Antibody binders for the PPIase domain of FK506-binding protein 2

Our target is the FKBP-type PPIase domain of FK506-binding protein 2 from Emericella nidulans.

Target sequence: GDTVKMHYRGTLAEDGSQFDASYDRGTPFKFKLGAGRVIKGWDEGLLDMCVGEKRTLTIPPEYGYGDRGIGPIPGGATLIFQTELLEIE

Starting antibody Fv, numbered sequentially along each chain: VH: QVHLQQSGAELLRPGTSVKMSCKASGYSVTINGAGWTKQRPGHGLEWIGDIYSNTGKINYNEKFKGKATLTADKSSSTAYMQFSSLTSEDSAIYYCARGVFENLKYIYGAYWGQGTSVTVSS VL: DIILTQDELSNPVTSGESVSISCRSSKSFVDGGGNTRLNWFLQRPGQSPQLLIYLVSNRFSGVSDRFSGSGSGTDFTLEISRVKAEDVGVYYCQQTTNKHITFGGGTKLEIK

Folding the sequences together gives this model.
């Protein structure tokens, strides 16, 4: 339920290719955790994270973007997110 | 800010091919690709396909399979679309468009190029 | 295979009025997470399309709060309040729920 600020880098597990990174935009991503504002793997995988913690998430497609994918992410992709919690508001 | 610069207008004969480009600039971008859309005079927008060079994903509208070929050059942040076997029906403006991730959801069409006019004449 | 149908506006719009633009789909396209990936674009005369609304009702960054989107199932609406001369152009709805992208036929907005 908390609002958090995160940096992250997302890559495809299959070949390591990057599809998104907050670092490249220079602005942390702010969202309400556990509220369905992000993919299921984030809402579940980022629970109990401490400020300053870095956490790597391996997200199967069921918890990510599913069999259809989205944009640069192919269907059925397993995702690797390197995350860093900056702030809890 | 993102800027998409497309190649200049083309006047071509039926039965030939054309290759047009779309170069992205203006910010650090993790996705280096483009979606392509056709607009004939007096008609609406028709999606052709998209290419995401970072992840290797390419999707085509079935109508344009075998007609359009999408490629990209990661080092120059440029995407290309080649059309083969041109006819008068291919006379149109061709736009490239790029999306962004927001809230881990991909938003198609956040940025658009200025369009490339293609005229196929006898 | 999702067809988006947009109606024509019957008359040019008076500046300052509100207008509703409809988009109907041939079938529902709600994904497993409950999201409908329906977007709205404006193409002003001689310009490239520009994104107004994504995911039915979210305004894209920098878009005036005079634009709002709504809808569910197969029926979607773009509302434009206090219509201005700069709003003239063609409005397209678009779906991206499947890996094939489709656009509606467009709705032309003119001011008398």

Every structure and binding change here is a model's prediction, not a measurement.

Round 1. In this model, heavy-chain F101→Y with N103→S appears to leave the binder worse at binding the target. Both sit in CDR-H3. F101 lies against target F19, D20, I70, P72 and I73, a mostly nonpolar patch. Tyrosine gains hydrogen bonds to target R25 and Y65 but loses I70, while serine touches target F29 just as asparagine does. The new bonds may not repay the lost packing, though either replacement could be responsible.

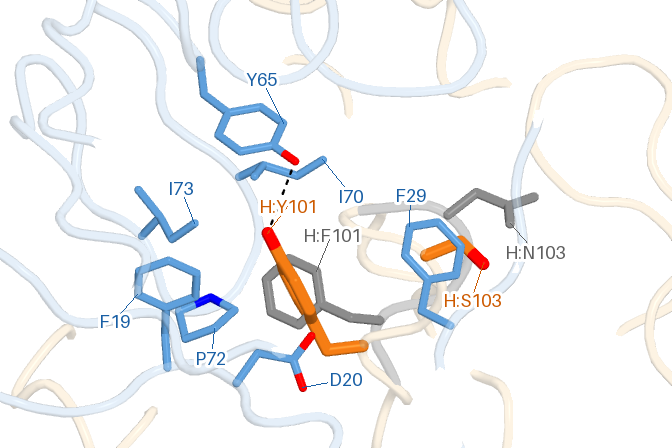
Heavy-chain F101→Y and N103→S near target F19, F29, Y65 and I70, with old side chains gray, new ones orange and target residues blue. Only one of the repeated predictions is pictured each time, with dashes for its possible hydrogen bonds; a bond that most other predictions lack is treated as absent in the text.

Round 2. Take heavy-chain L104→W with Y106→P, both in CDR-H3. The predicted outcome is a large loss of affinity. L104 fills a pocket lined by target Y8, F29, V38, I39, W42 and F81, and Y106 rests on the target's I70–G71–P72 loop. The variant has no reliable pose, so we can only infer why: tryptophan may overfill the pocket, and proline removes an aromatic face while constraining the backbone.

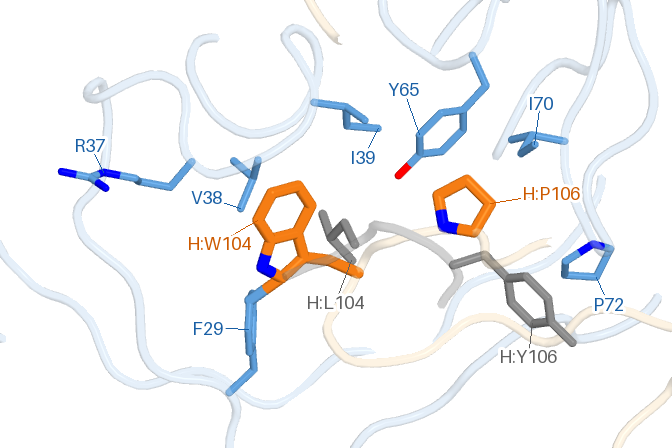
Heavy-chain L104→W and Y106→P near target V38, I39, I70 and P72.

Round 3. For the variant with heavy-chain Y52→R, K57→F and Y106→P, we'd expect binding to be far weaker than the running best's. In CDR-H2, Y52 covers target G71 and P72, and K57 hydrogen-bonds to the backbone of target G71 and I73. Phenylalanine's side chain cannot make those bonds. All three replacements disturb the hold on one target loop, which plausibly explains why the model cannot place this binder with confidence.

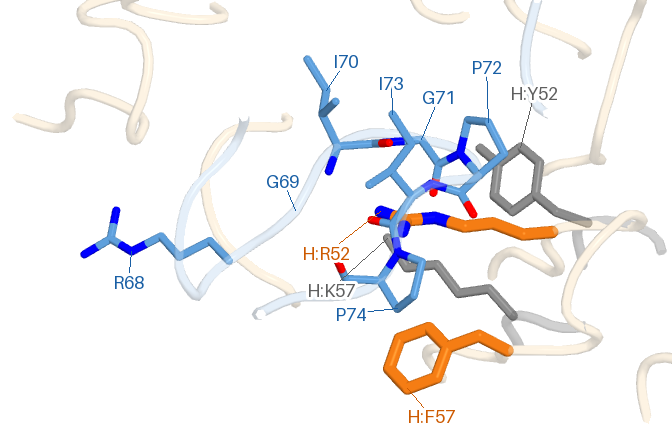
Heavy-chain Y52→R and K57→F laid onto the earlier design's pose, beside target G71, P72, I73 and P74.

Round 4. For light-chain N98→T, the model gives essentially unaltered binding. This CDR-L3 residue only grazes target R68, before and after. One small polar side chain seems as good as the other here, and we keep the starting design.

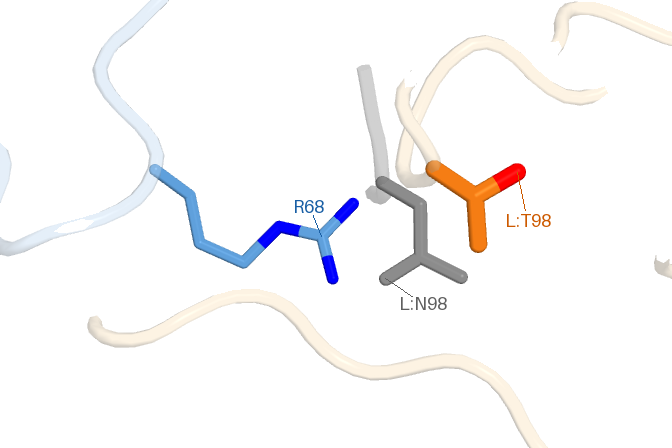
Light-chain N98→T beside target R68.

Round 5. In this model, heavy-chain L104→M, K105→R and Y106→F appear to leave the binder no better or worse. Flexible, nonpolar methionine still reaches target V38, I39, W42 and F81, though it gives up Y8 and F29. Arginine loses lysine's glancing contacts. Phenylalanine keeps tyrosine's packing, suggesting that the ring matters more than the hydroxyl. Nearby, heavy-chain E102 gains a salt bridge to target R25, and heavy-chain N103 a hydrogen bond to target Y8. Gains and losses may cancel, and nothing is carried forward.

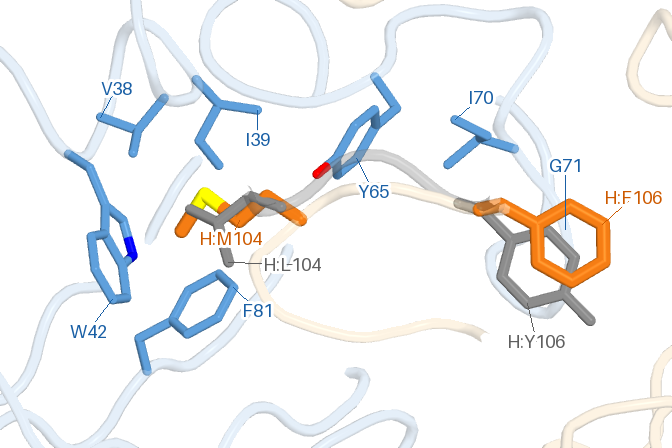
Heavy-chain L104→M and Y106→F near target V38, W42, F81, I70 and G71.

Round 6. Now take heavy-chain I31→L, Y52→S and N103→G. The prediction is a large loss of affinity. I31, in CDR-H1, has no stable target contact to lose. But serine removes the ring over target G71 and P72, and glycine removes the side chain against target F29, perhaps loosening CDR-H3 too. No dependable pose emerges, and we cannot divide the blame.

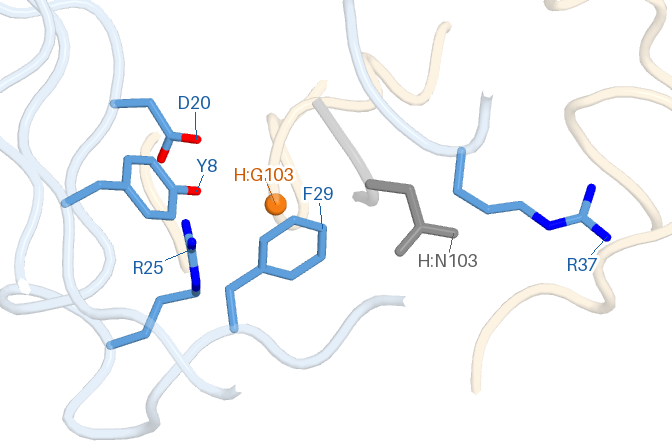
Heavy-chain N103→G near target Y8, R25 and F29.

Round 7. With heavy-chain T30→S, N103→K and K105→R, we'd expect binding on par with the running best's. Serine gives up only faint contacts around target D20 and D24, and arginine, like the lysine before it, merely brushes the target. The new lysine at 103 still lies against target F29, presumably through its hydrocarbon stem. The running best stands.

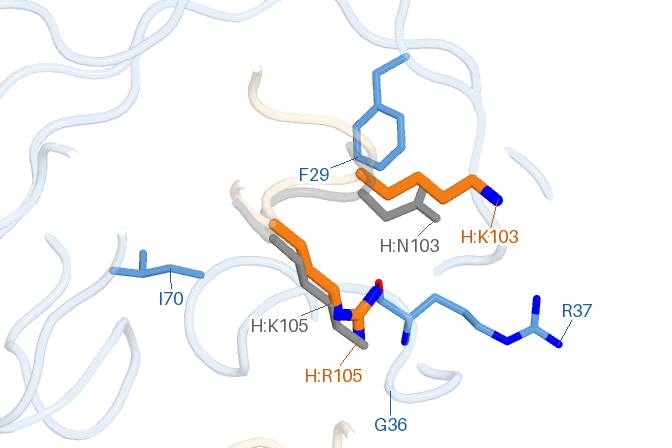
Heavy-chain N103→K and K105→R near target F29, R37 and I70.

Round 8. For heavy-chain Y52→H with F101→V, the model reports impaired binding. Histidine leaves target G71 and P72 for P74. Valine keeps target I70 and P72 but no longer reaches F19, D20 or I73. The binder shifts, and heavy-chain T55 loses its hold on target L12 and P72. New contacts with target Y8 and R68 apparently cannot make up for shrinking two broad aromatic side chains.

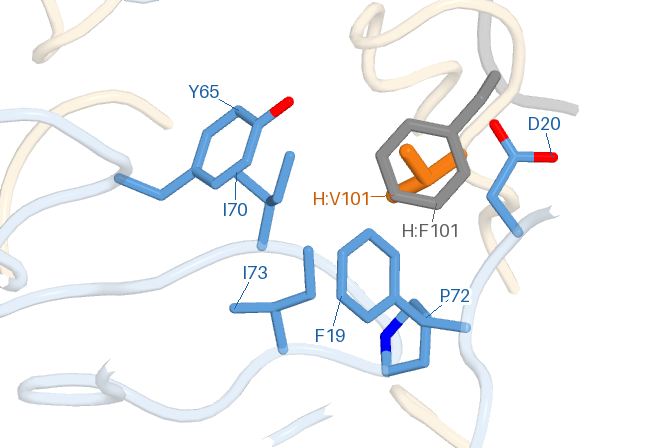
Heavy-chain F101→V near target F19, D20, I70, P72 and I73.

Round 9. In this model, heavy-chain S28→T and Y106→I with light-chain N98→M appear to make the binder worse. Position 28 stays clear of the target, and the methionine gains a backbone hydrogen bond to target R68. Isoleucine retains target I70 but loses G71 and P72, and as the pose moves, heavy-chain Y52 also slips off target P72. Recall that phenylalanine preserves the packing at 106. A flat ring probably covers this glycine–proline surface better than a branched chain can.

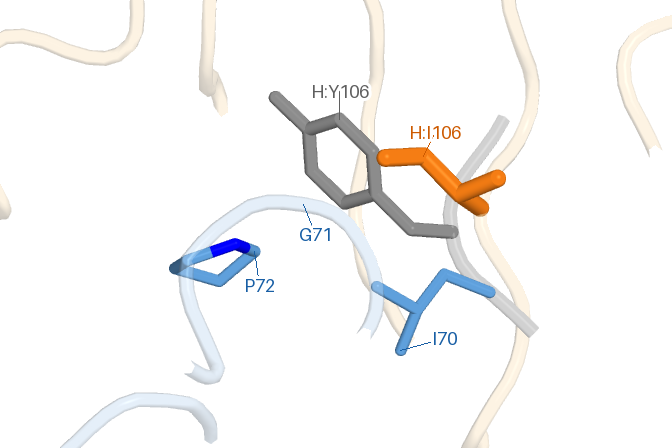
Heavy-chain Y106→I beside target I70, G71 and P72.

Round 10. Consider heavy-chain F101→Y with Y106→K. The predicted outcome is a steep loss of affinity, and the pose is too uncertain to read. F101→Y retains a pose in round 1, so suspicion falls on the lysine, or on the pairing. It puts a flexible, charged chain where a ring covers nonpolar target I70 and P72.

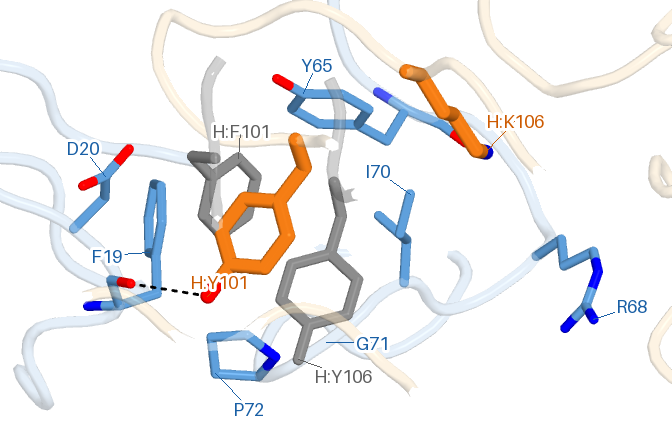
Heavy-chain F101→Y and Y106→K near target F19, Y65, I70 and P72.

Round 11. For the variant with heavy-chain N32→S and E102→I, we'd expect binding to be stronger than the running best's. Neither position, one in CDR-H1 and one in CDR-H3, holds a steady target contact before or after, so the contacts do not explain the gain. An effect on loop shape is possible. We carry both replacements forward in the new running best.

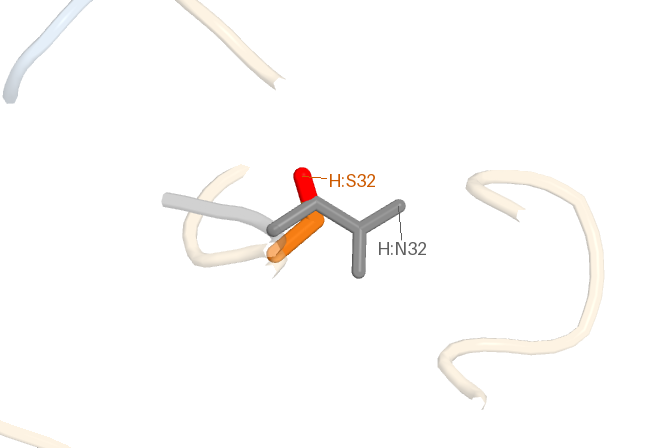
Heavy-chain N32→S, with no target residue close enough to draw.

Round 12. For heavy-chain T55→I alone, the model gives improved binding. This CDR-H2 threonine touches target L12 and P72 and hydrogen-bonds to the P72 backbone. Isoleucine gives up L12 and that bond, and lies against target P72 and P74, whose nonpolar rings should suit it. The binder resettles: heavy-chain N54 takes over the bond to target P72, heavy-chain S32 meets that same proline, and the heavy-chain F101 backbone bonds to target R25. We can credit this one replacement, though it may act partly through the new pose. It joins the running best.

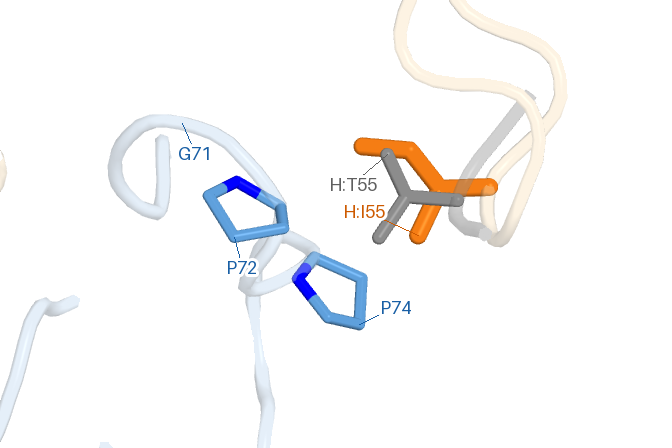
Heavy-chain T55→I near target G71, P72 and P74, with the old binder laid onto the new pose.

Round 13. In this model, heavy-chain V29→I and K105→R with light-chain N35→D appear to leave the binder much worse. Isoleucine loses valine's faint contacts with target D24 and R25, arginine gains a hydrogen bond to the target R37 backbone, and position 35 stays off the target. The pose shifts, breaking the bonds from heavy-chain T30 to target Q18 and from heavy-chain N54 to target P72. That may be the cost, but its cause is unclear, since K105→R also appears in the neutral rounds 5 and 7.

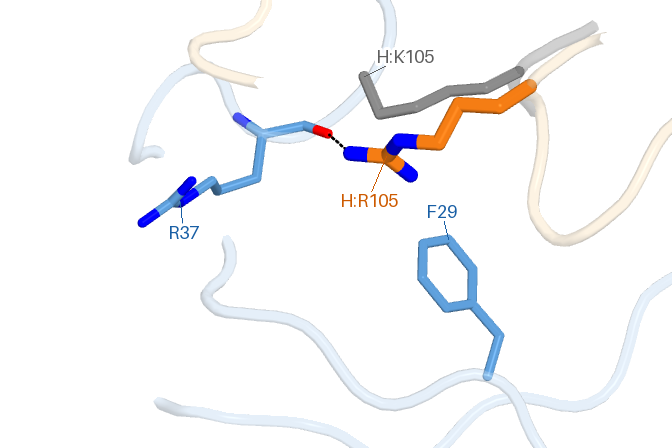
Heavy-chain K105→R near target F29 and R37.

Round 14. Take heavy-chain V29→K with N103→F. The prediction is a loss of affinity. In the running best, N103 touches target F29 and hydrogen-bonds to target R25 and, through backbone, Y8. Phenylalanine trades those bonds for wider packing on target F29, F31, R37 and V38, while lysine reaches target D24. The binder moves, heavy-chain T30 loses target Q18, and heavy-chain F101 loses target R25 and I70. Added packing at one spot seems to come at the expense of the surrounding fit.

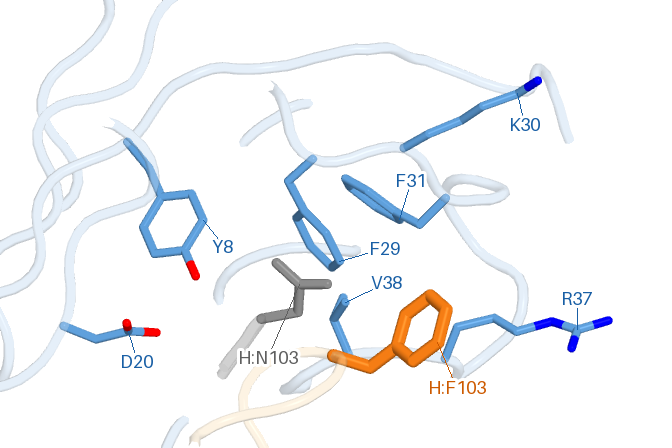
Heavy-chain N103→F near target Y8, F29, F31, R37 and V38.

Round 15. With heavy-chain V29→I and G109→M and light-chain G33→L, we'd expect binding to be stronger than the running best's. Neither new heavy-chain residue makes a lasting target contact. In CDR-L1, though, leucine reaches the ring of target Y65, where glycine offers no side chain, and heavy-chain F101 now meets Y65 too. This nonpolar cluster is the likeliest explanation, although the leucine is not tested alone. V29→I, shared with round 13, is evidently tolerable in this company. All three enter the running best.

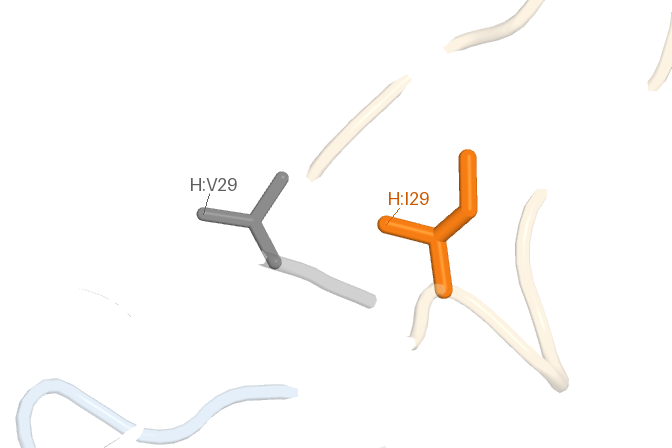
Heavy-chain V29→I, with the old binder laid onto the new pose and no target residue close enough to draw.

Round 16. For heavy-chain I102→G, the model reports impaired binding. By now I102 rests against target R25, whereas glycine only skims target Y8, D20 and R25. Next door, heavy-chain F101 loses target I70. We infer that isoleucine both supplies packing and steadies CDR-H3, so we keep it.

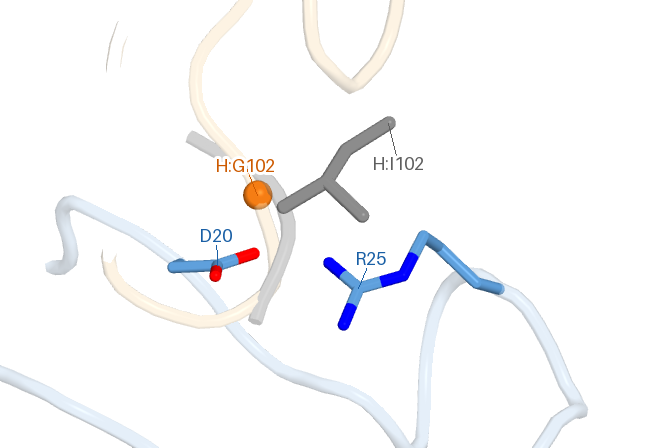
Heavy-chain I102→G near target D20 and R25.

The best design overall comes from round 15. It carries heavy-chain V29→I, N32→S, T55→I, E102→I and G109→M, plus light-chain G33→L. It is predicted to bind far better than the starting design, and the model is confident of its interface.

Final sequence: VH: QVHLQQSGAELLRPGTSVKMSCKASGYSITISGAGWTKQRPGHGLEWIGDIYSNIGKINYNEKFKGKATLTADKSSSTAYMQFSSLTSEDSAIYYCARGVFINLKYIYMAYWGQGTSVTVSS VL: DIILTQDELSNPVTSGESVSISCRSSKSFVDGLGNTRLNWFLQRPGQSPQLLIYLVSNRFSGVSDRFSGSGSGTDFTLEISRVKAEDVGVYYCQQTTNKHITFGGGTKLEIK

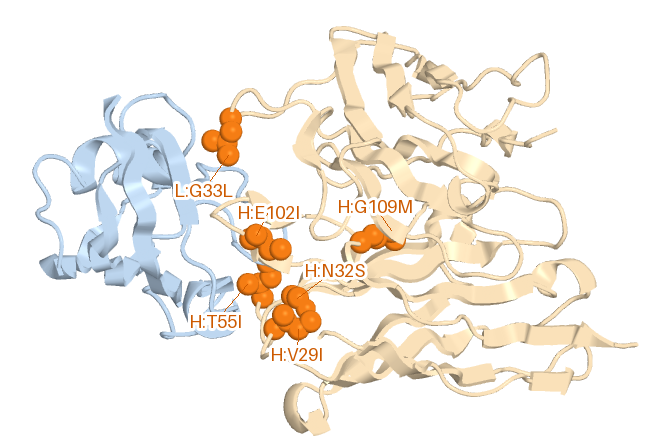
The whole final complex, with the target pale blue, the binder pale orange and side chains that differ from the start as orange spheres.

So what does this target want? The predictions favor a nonpolar side chain of moderate size, leucine or perhaps methionine, at heavy-chain 104, in the pocket of target F29, V38, W42 and F81. They favor aromatic rings around the target's I70–P72 loop, from heavy-chain Y52, F101 and Y106, with phenylalanine apparently acceptable at 106. Isoleucine suits heavy-chain 55, against target P72 and P74, and heavy-chain 102, against target R25. Leucine at light-chain 33 probably helps by covering target Y65. Among these nonpolar contacts, heavy-chain N54 bonds to the target P72 backbone, and heavy-chain N103 to target Y8 and R25.

The predictions argue against glycine at heavy-chain 102. With less certainty, because these replacements come in combinations, they also disfavor giving up the heavy-chain residues' large rings at 52, 101 and 106, or placing tyrosine at 101, tryptophan at 104, or serine, glycine or phenylalanine at 103. Throughout, they give little reward for a new contact that comes with a weaker hold on target I70 and P72.